The target is UPF0235 protein EPN97_10845 from Alphaproteobacteria: MPFKIHKQGVTVNVRLTPGARHDGIAGVVDAGDGKKALKISVRSPPEDGKANKELLALLAQEWGLPKSAFSLLSGDTNRQKVVLVAGDGQALFAQLAAWSASLD

The starting binder is a nanobody, numbered sequentially along its chain: QVQLVESGGGSVQAGGSLRLSCAASGVTVSTVDMGWFRQAPGKQREFVAAIDSEDGSTYYADSVKGRFTITRDNAKNTMYLQMDSLKPEDTAVYYCNALVPGPSGRLRSYWGQGTQVTVSS

Co-folded model of the target and the binder:
């Protein structure tokens, strides 16, 4: 799964495509080395953190969570990113696991 | 083709135990993320438990943690859910799930048919 429980909430592995024609969540993909990631496209270019900002906003909207809960743990300049969703880790994991299972 | 078949559901009194099985074919259970979900009448399907294929980590919903145990038997290509200290609130149809790579490199959810668990007080 692209989600792991973290001390402060849940981490989400993301493979980001900036500068796309359309924003959206394309599903869960194999990110190599046995890891899973959400494949996500955003319209914003990668420069000046614009794609990162759009990524966090898109996830907050998709999951109905406040933007203030979202931050980057890693991958500021990398398409392979780790997003932290702050909150109750067990509750968040259960929500996101159910959401990802419905993505077909 | 991937198929998942649940079994082991039934009726039990509160405090009792059941073990659910998910027999897989067309996929090797050790290579994919697998989990259990449940759906009570009139409610949305909810997460119960999962095993991560990368490191074997297990995850549980708060409502079942300490009472349920997810395991797999690679030789039998089967995933299990041991359910102890059952409560009426655990009454639901239980589904196994596997996240399997498709042709495009995207992972797809596969579901079993479901098995009914009924817990009476």

All structures and outcomes here are computed, so each verdict comes from a prediction rather than an assay.

## Design 1: Glu54

Following substitution of glutamate 54 to proline, the nanobody is predicted to bind far more weakly. In CDR2, Glu54 forms salt bridges with target Lys4 and Lys35. Proline removes the charge and constrains the backbone, and either could explain why no reliable complex emerges. The starting sequence remains the template, the best design so far, on which each new one is built.

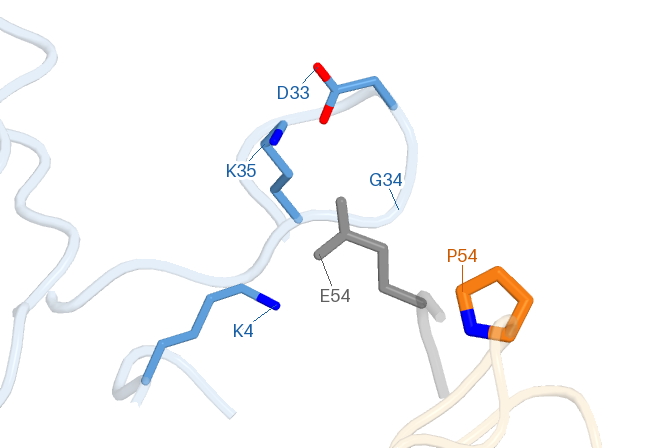
Glutamate 54 (gray) to proline (orange), overlaid on the template's pose near target Lys4, Gly34 and Lys35 (blue). Dashes in these pictures mark polar contacts in a single prediction; a bond that most other predictions lack is treated as absent in the text.

## Design 2: Asp52 and Arg106

Taken together, aspartate 52 to glutamate and arginine 106 to phenylalanine appear to strongly disfavor modelled binding. The original residues hydrogen-bond to the target backbone at Met1 and Ala26, respectively. Both bonds may be disturbed, but the variant's placement is uncertain and neither substitution can be blamed alone.

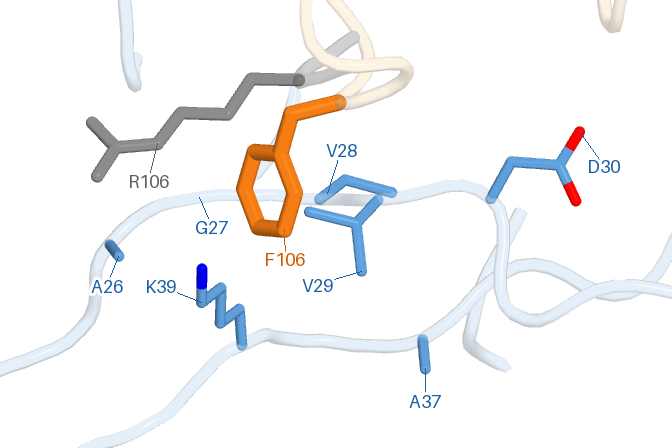
Arginine 106 to phenylalanine, overlaid near target Ala26, Gly27 and Val28.

## Design 3: Tyr59

The tyrosine 59 to tryptophan variant is expected to be much less able to bind. Tyr59 in CDR2 rests against a hydrophobic cluster of target Met1, Ile5 and Phe93. The larger indole may not fit there, though no dependable pose is available to confirm it.

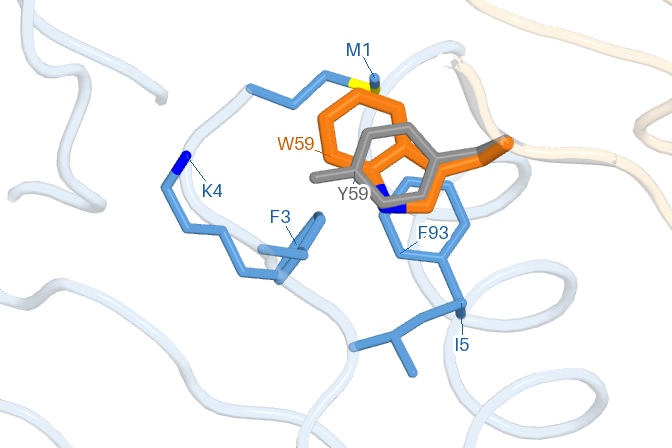
Tyrosine 59 to tryptophan, overlaid near target Met1, Ile5 and Phe93.

## Design 4: Asp33

The aspartate 33 to tyrosine substitution sharply reduces predicted affinity. Asp33 in CDR1 lies against target Met1 and hydrogen-bonds to its backbone. A bulky ring probably cannot reproduce that short polar contact, and the binder finds no clear placement.

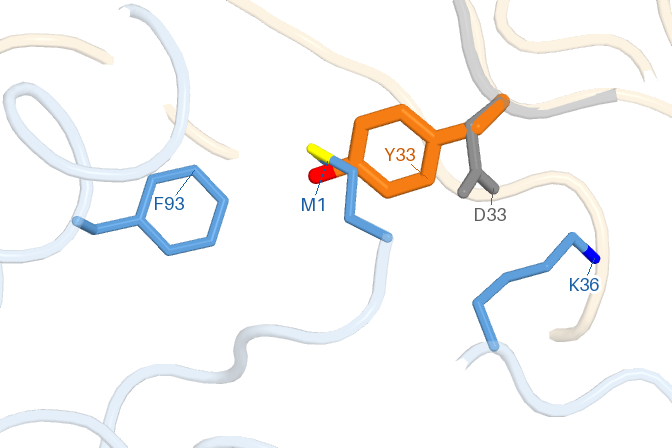
Aspartate 33 to tyrosine, overlaid near target Met1, Lys36 and Phe93.

## Design 5: Arg108

With arginine 108 to leucine, computed binding goes down steeply. Arg108 in CDR3 only grazes target Asp104, so direct contacts do not explain the loss of a credible pose. Longer-range attraction between the opposite charges may contribute.

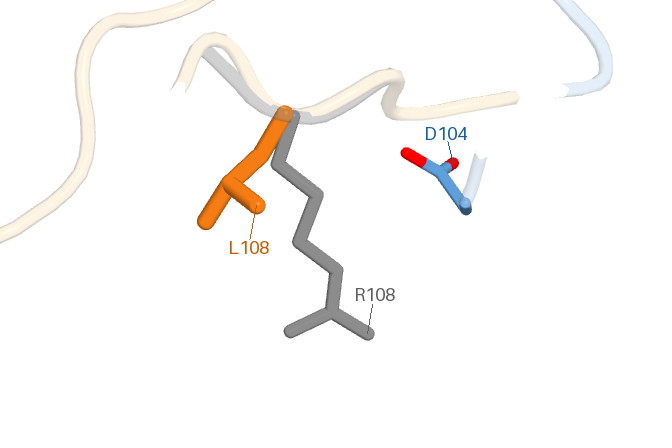
Arginine 108 to leucine, overlaid near target Asp104.

## Design 6: Tyr59

The tyrosine 59 to glutamate variant is predicted to associate far less readily than the template. It replaces the ring against target Met1, Ile5 and Phe93 with a carboxylate, and no convincing complex forms. Burying a charge among these nonpolar side chains is probably costly.

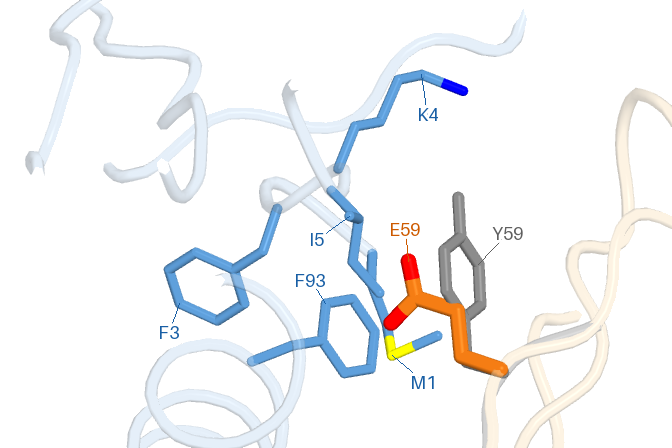
Tyrosine 59 to glutamate, overlaid near target Met1, Ile5 and Phe93.

## Design 7: Leu107

Following substitution of leucine 107 to proline, the nanobody is expected to bind much more weakly. Leu107 in CDR3 forms a backbone-to-backbone hydrogen bond with Val28 on a target strand, and touches target Val28, Val29 and Lys36. Proline lacks an amide hydrogen and suits strand pairing poorly, a plausible reason the variant has no trustworthy pose.

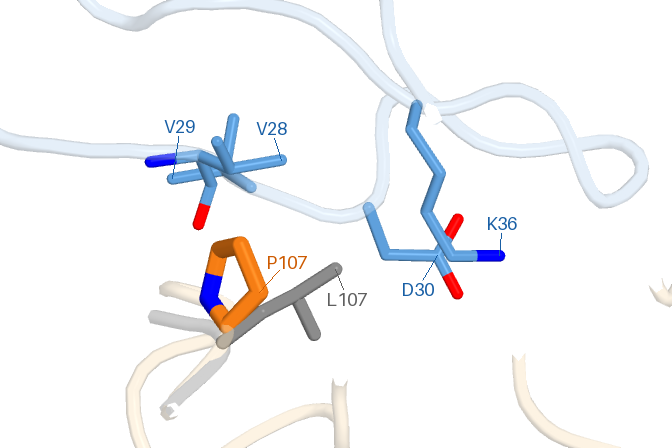
Leucine 107 to proline, overlaid near target Val28, Val29 and Lys36.

## Design 8: Arg106

Taken on its own, arginine 106 to leucine appears to strongly favor modelled binding. This CDR3 position gives up its hydrogen bond to the backbone of target Ala26, but now lies against Gly27 as well as Ala26. Elsewhere, binder Asp52 gains packing against target Met1. The small, uncharged strand residues probably suit a compact hydrophobic partner better than a long, charged one. This design becomes the template.

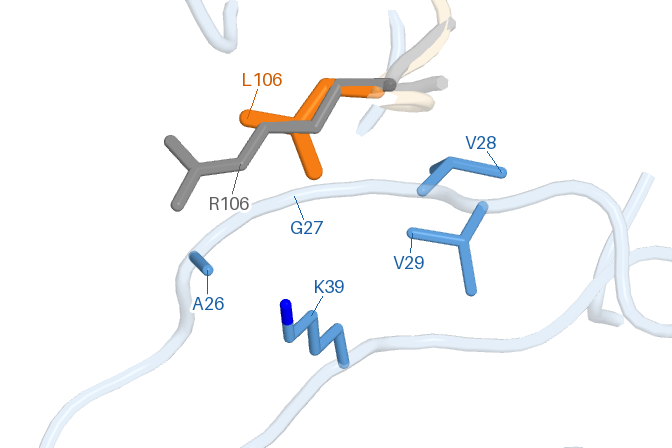
Arginine 106 to leucine, near target Ala26, Gly27 and Val28.

## Design 9: Asp33 and Ile51

Combining aspartate 33 to tyrosine with isoleucine 51 to glutamine is predicted to leave the nanobody far less able to bind. Asp33 hydrogen-bonds to target Met1, which Ile51 hardly reaches, and the variant cannot be placed reliably. Tyr33 alone is damaging in the earlier template, so it may suffice to explain this result.

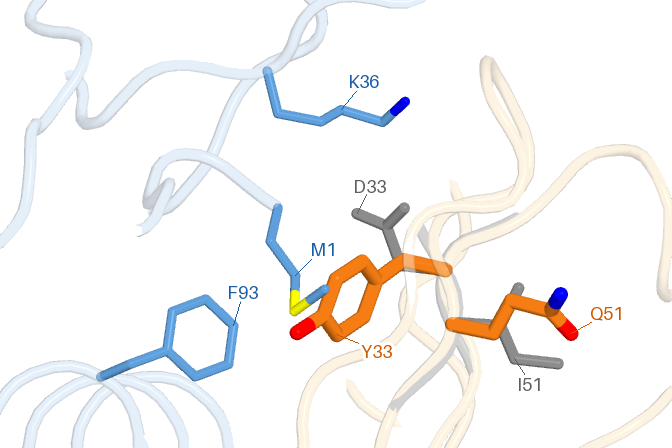
Aspartate 33 to tyrosine and isoleucine 51 to glutamine, overlaid near target Met1, Lys36 and Phe93.

## Design 10: Leu107

The leucine 107 to phenylalanine substitution greatly reduces computed affinity. In this template, Leu107 fits against target Val28, Val29, Asp30 and Lys36. A larger, wholly nonpolar ring may sit poorly beside the two charged residues, although the new contacts are unresolved.

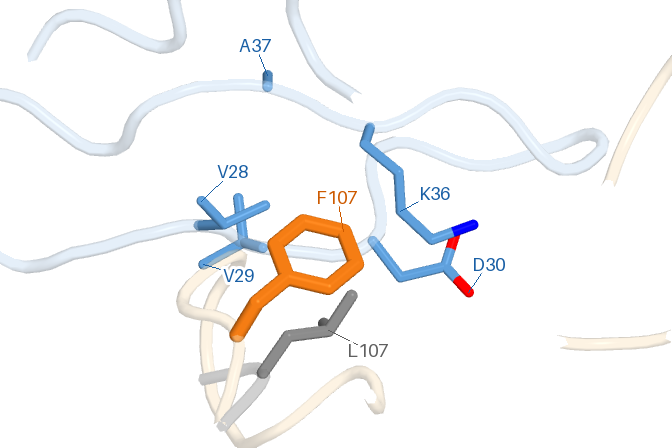
Leucine 107 to phenylalanine, overlaid near target Val28, Asp30 and Lys36.

## Design 11: Asp33 and Tyr59

With aspartate 33 to leucine and tyrosine 59 to leucine, predicted binding drops sharply. Both original residues touch target Met1. Leucine offers neither aspartate's hydrogen-bonding side chain nor tyrosine's flat ring, and either loss might account for the poorly defined complex.

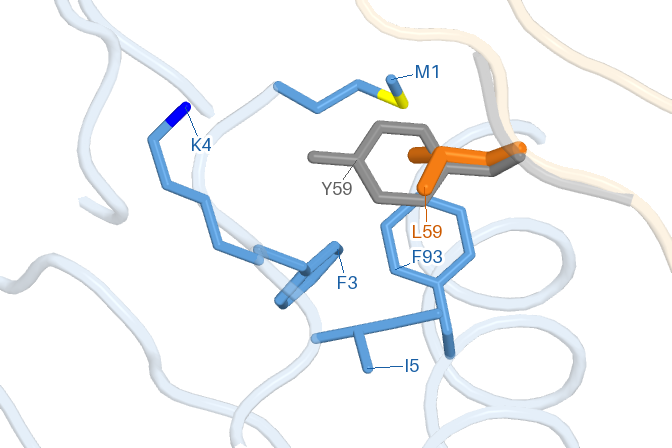
Tyrosine 59 to leucine, overlaid near target Met1, Ile5 and Phe93.

## Design 12: Ser53 and Leu99

The variant carrying serine 53 to glutamate and leucine 99 to glycine is expected to associate much less readily than the template. Ser53 merely brushes target Gly34 and Lys36, while Leu99 in CDR3 leans on target Val28. Glycine removes that hydrophobic side chain and may loosen the loop, but the pose is uncertain and the two effects cannot be separated.

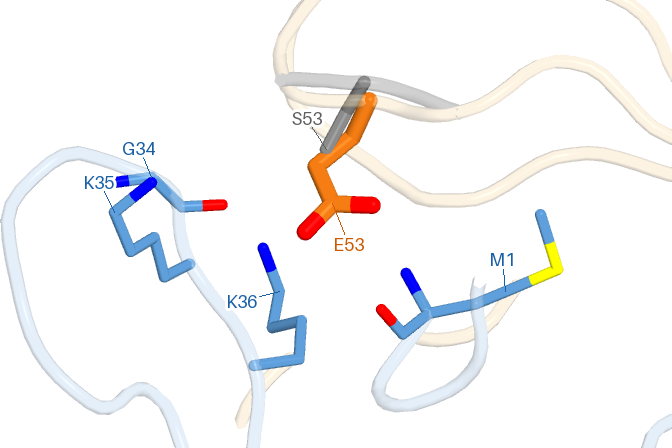
Serine 53 to glutamate, overlaid near target Gly34, Lys35 and Lys36.

## Design 13: Asp52

Following substitution of aspartate 52 to tryptophan, the nanobody is predicted to bind far more weakly. Trp52 touches target Met1 and Phe93 and hydrogen-bonds to the backbone of target Phe3. However, aspartate's bond to the Met1 backbone disappears, and binder Asp33, Ala50 and Tyr59 all lose their packing against Met1. The large ring seems to win its own contacts at its neighbors' expense.

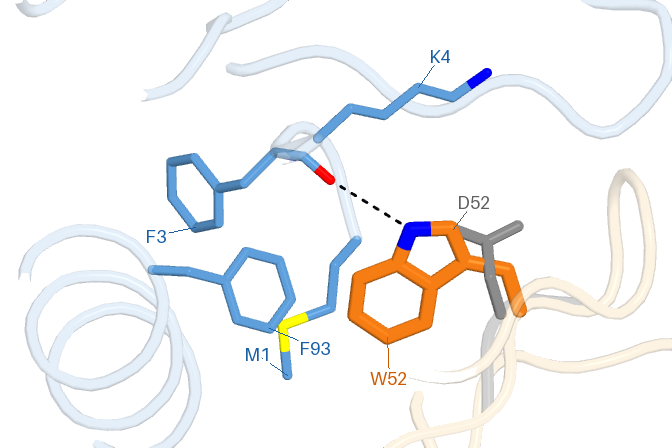
Aspartate 52 to tryptophan, near target Met1, Phe3 and Phe93.

## Design 14: Ser53

By itself, serine 53 to arginine appears to strongly disfavor computed binding. The small CDR2 serine makes only glancing contact with target Gly34 and Lys36. Arginine could crowd this spot or repel the lysine, though there is no firm pose to check.

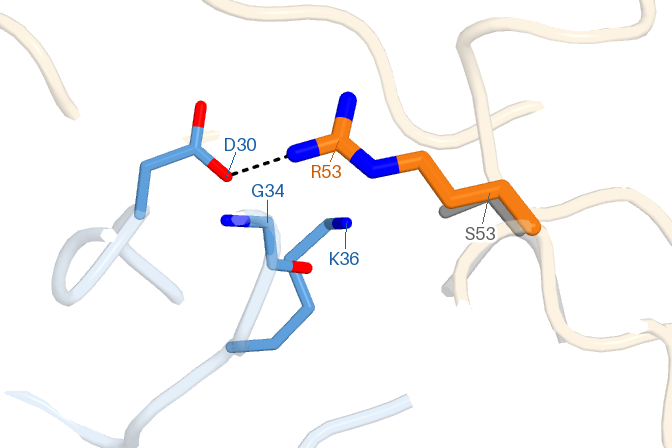
Serine 53 to arginine, near target Asp30, Gly34 and Lys36.

## Design 15: Asp55 and Ser109

Pairing aspartate 55 to tryptophan with serine 109 to phenylalanine is expected to leave the nanobody about as able to bind as before. Position 55 loses its salt bridge with target Lys4 and makes no lasting contact. Position 109 trades a hydrogen bond to target Ala101 for packing against target Ser100 and Ala101, and its backbone bonds to target Asp104. Binder Asp33, Ala50 and Asp52 also lose contacts with target Met1. Gains and losses may cancel, and neither substitution is kept.

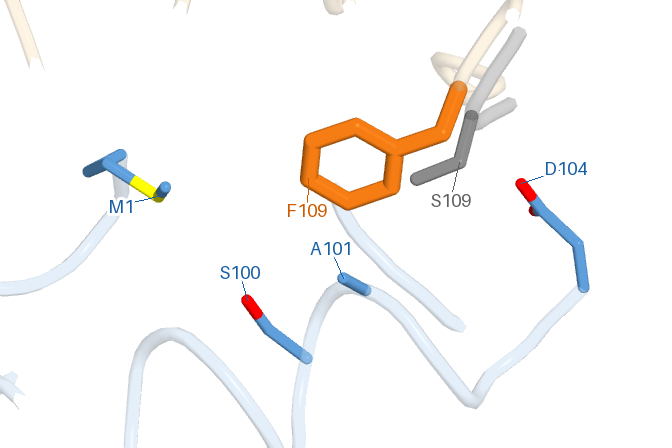
Serine 109 to phenylalanine, near target Ser100, Ala101 and Asp104.

## Design 16: Pro101

The proline 101 to glycine substitution enhances predicted affinity. Neither residue at this CDR3 position touches the target consistently, and binder Ser109 even loses its hydrogen bond to target Ala101, so contacts do not explain the gain. Glycine may let the loop settle more comfortably. The template now carries Gly101 and Leu106.

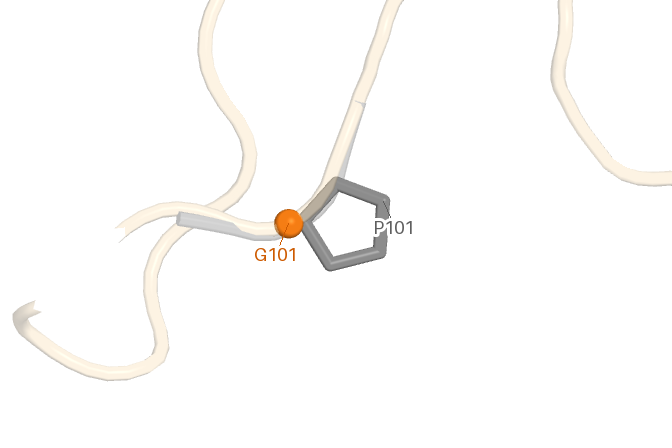
Proline 101 to glycine, with no target residue close enough to draw.

## Design 17: Leu107 and Ser109

With leucine 107 to tyrosine and serine 109 to asparagine, predicted binding goes up. Tyr107 keeps the backbone bond to target Val28 and the surrounding packing, and adds packing and a hydrogen bond with target Asp30. Its hydroxyl may supply what phenylalanine lacks. Where Ser109 scarcely meets target Ala101, Asn109 rests against it, hydrogen-bonds to the target backbone at Ser100 and Ala101, and bonds through its own backbone to target Asp104. Binder Asp33 also gains a salt bridge with target Lys36. Neither substitution is tested alone, and both are kept.

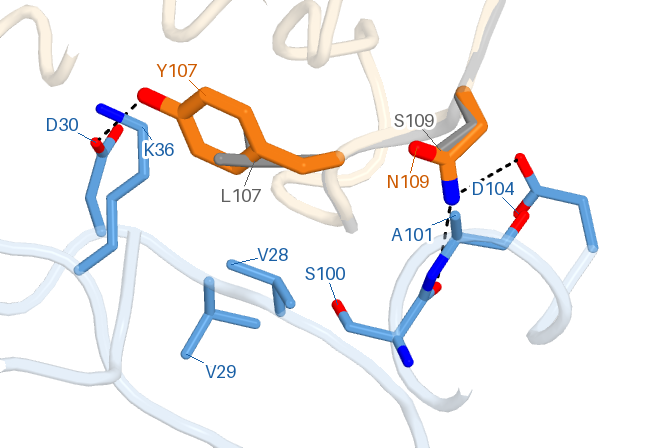
Leucine 107 to tyrosine and serine 109 to asparagine, near target Val28, Asp30, Ser100, Ala101 and Asp104.

## What the predictions favor

Design 17, carrying Gly101, Leu106, Tyr107 and Asn109, is the best overall, with a confidently modelled interface and far better predicted binding than the start: QVQLVESGGGSVQAGGSLRLSCAASGVTVSTVDMGWFRQAPGKQREFVAAIDSEDGSTYYADSVKGRFTITRDNAKNTMYLQMDSLKPEDTAVYYCNALVGGPSGLYRNYWGQGTQVTVSS

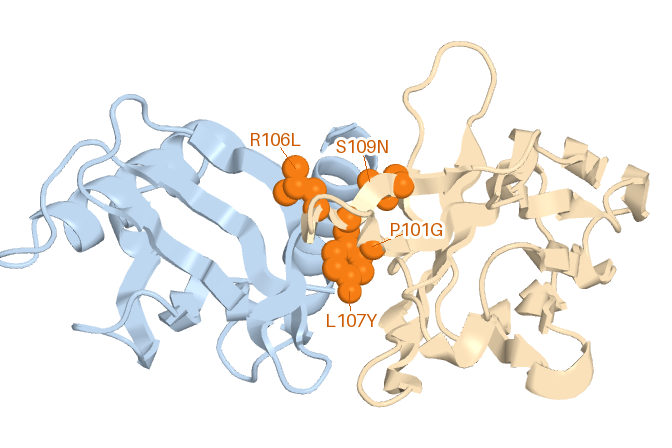
The final complex, with the target pale blue, the binder pale orange and side chains that differ from the start as orange spheres.

The predictions favor preserving the binder residues around target Met1: short acidic side chains at 33 and 52, and tyrosine at 59. Nearby, they favor a small serine at 53 and glutamate at 54, which pairs with target Lys4 and Lys35. Framework Phe37, Phe47 and Trp111 cover the target's helical surface from Phe93 to Ala101, although no design tests them.

In CDR3, they favor leucine at 106 against target Gly27 and a flexible glycine at 101. They also favor tyrosine at 107 together with asparagine at 109, which hydrogen-bond to the target's strand and helix, respectively. They argue against proline at 54 or 107, phenylalanine at 107, leucine at 108, long charged residues at 53, glutamate at 59, and extra bulk around target Met1.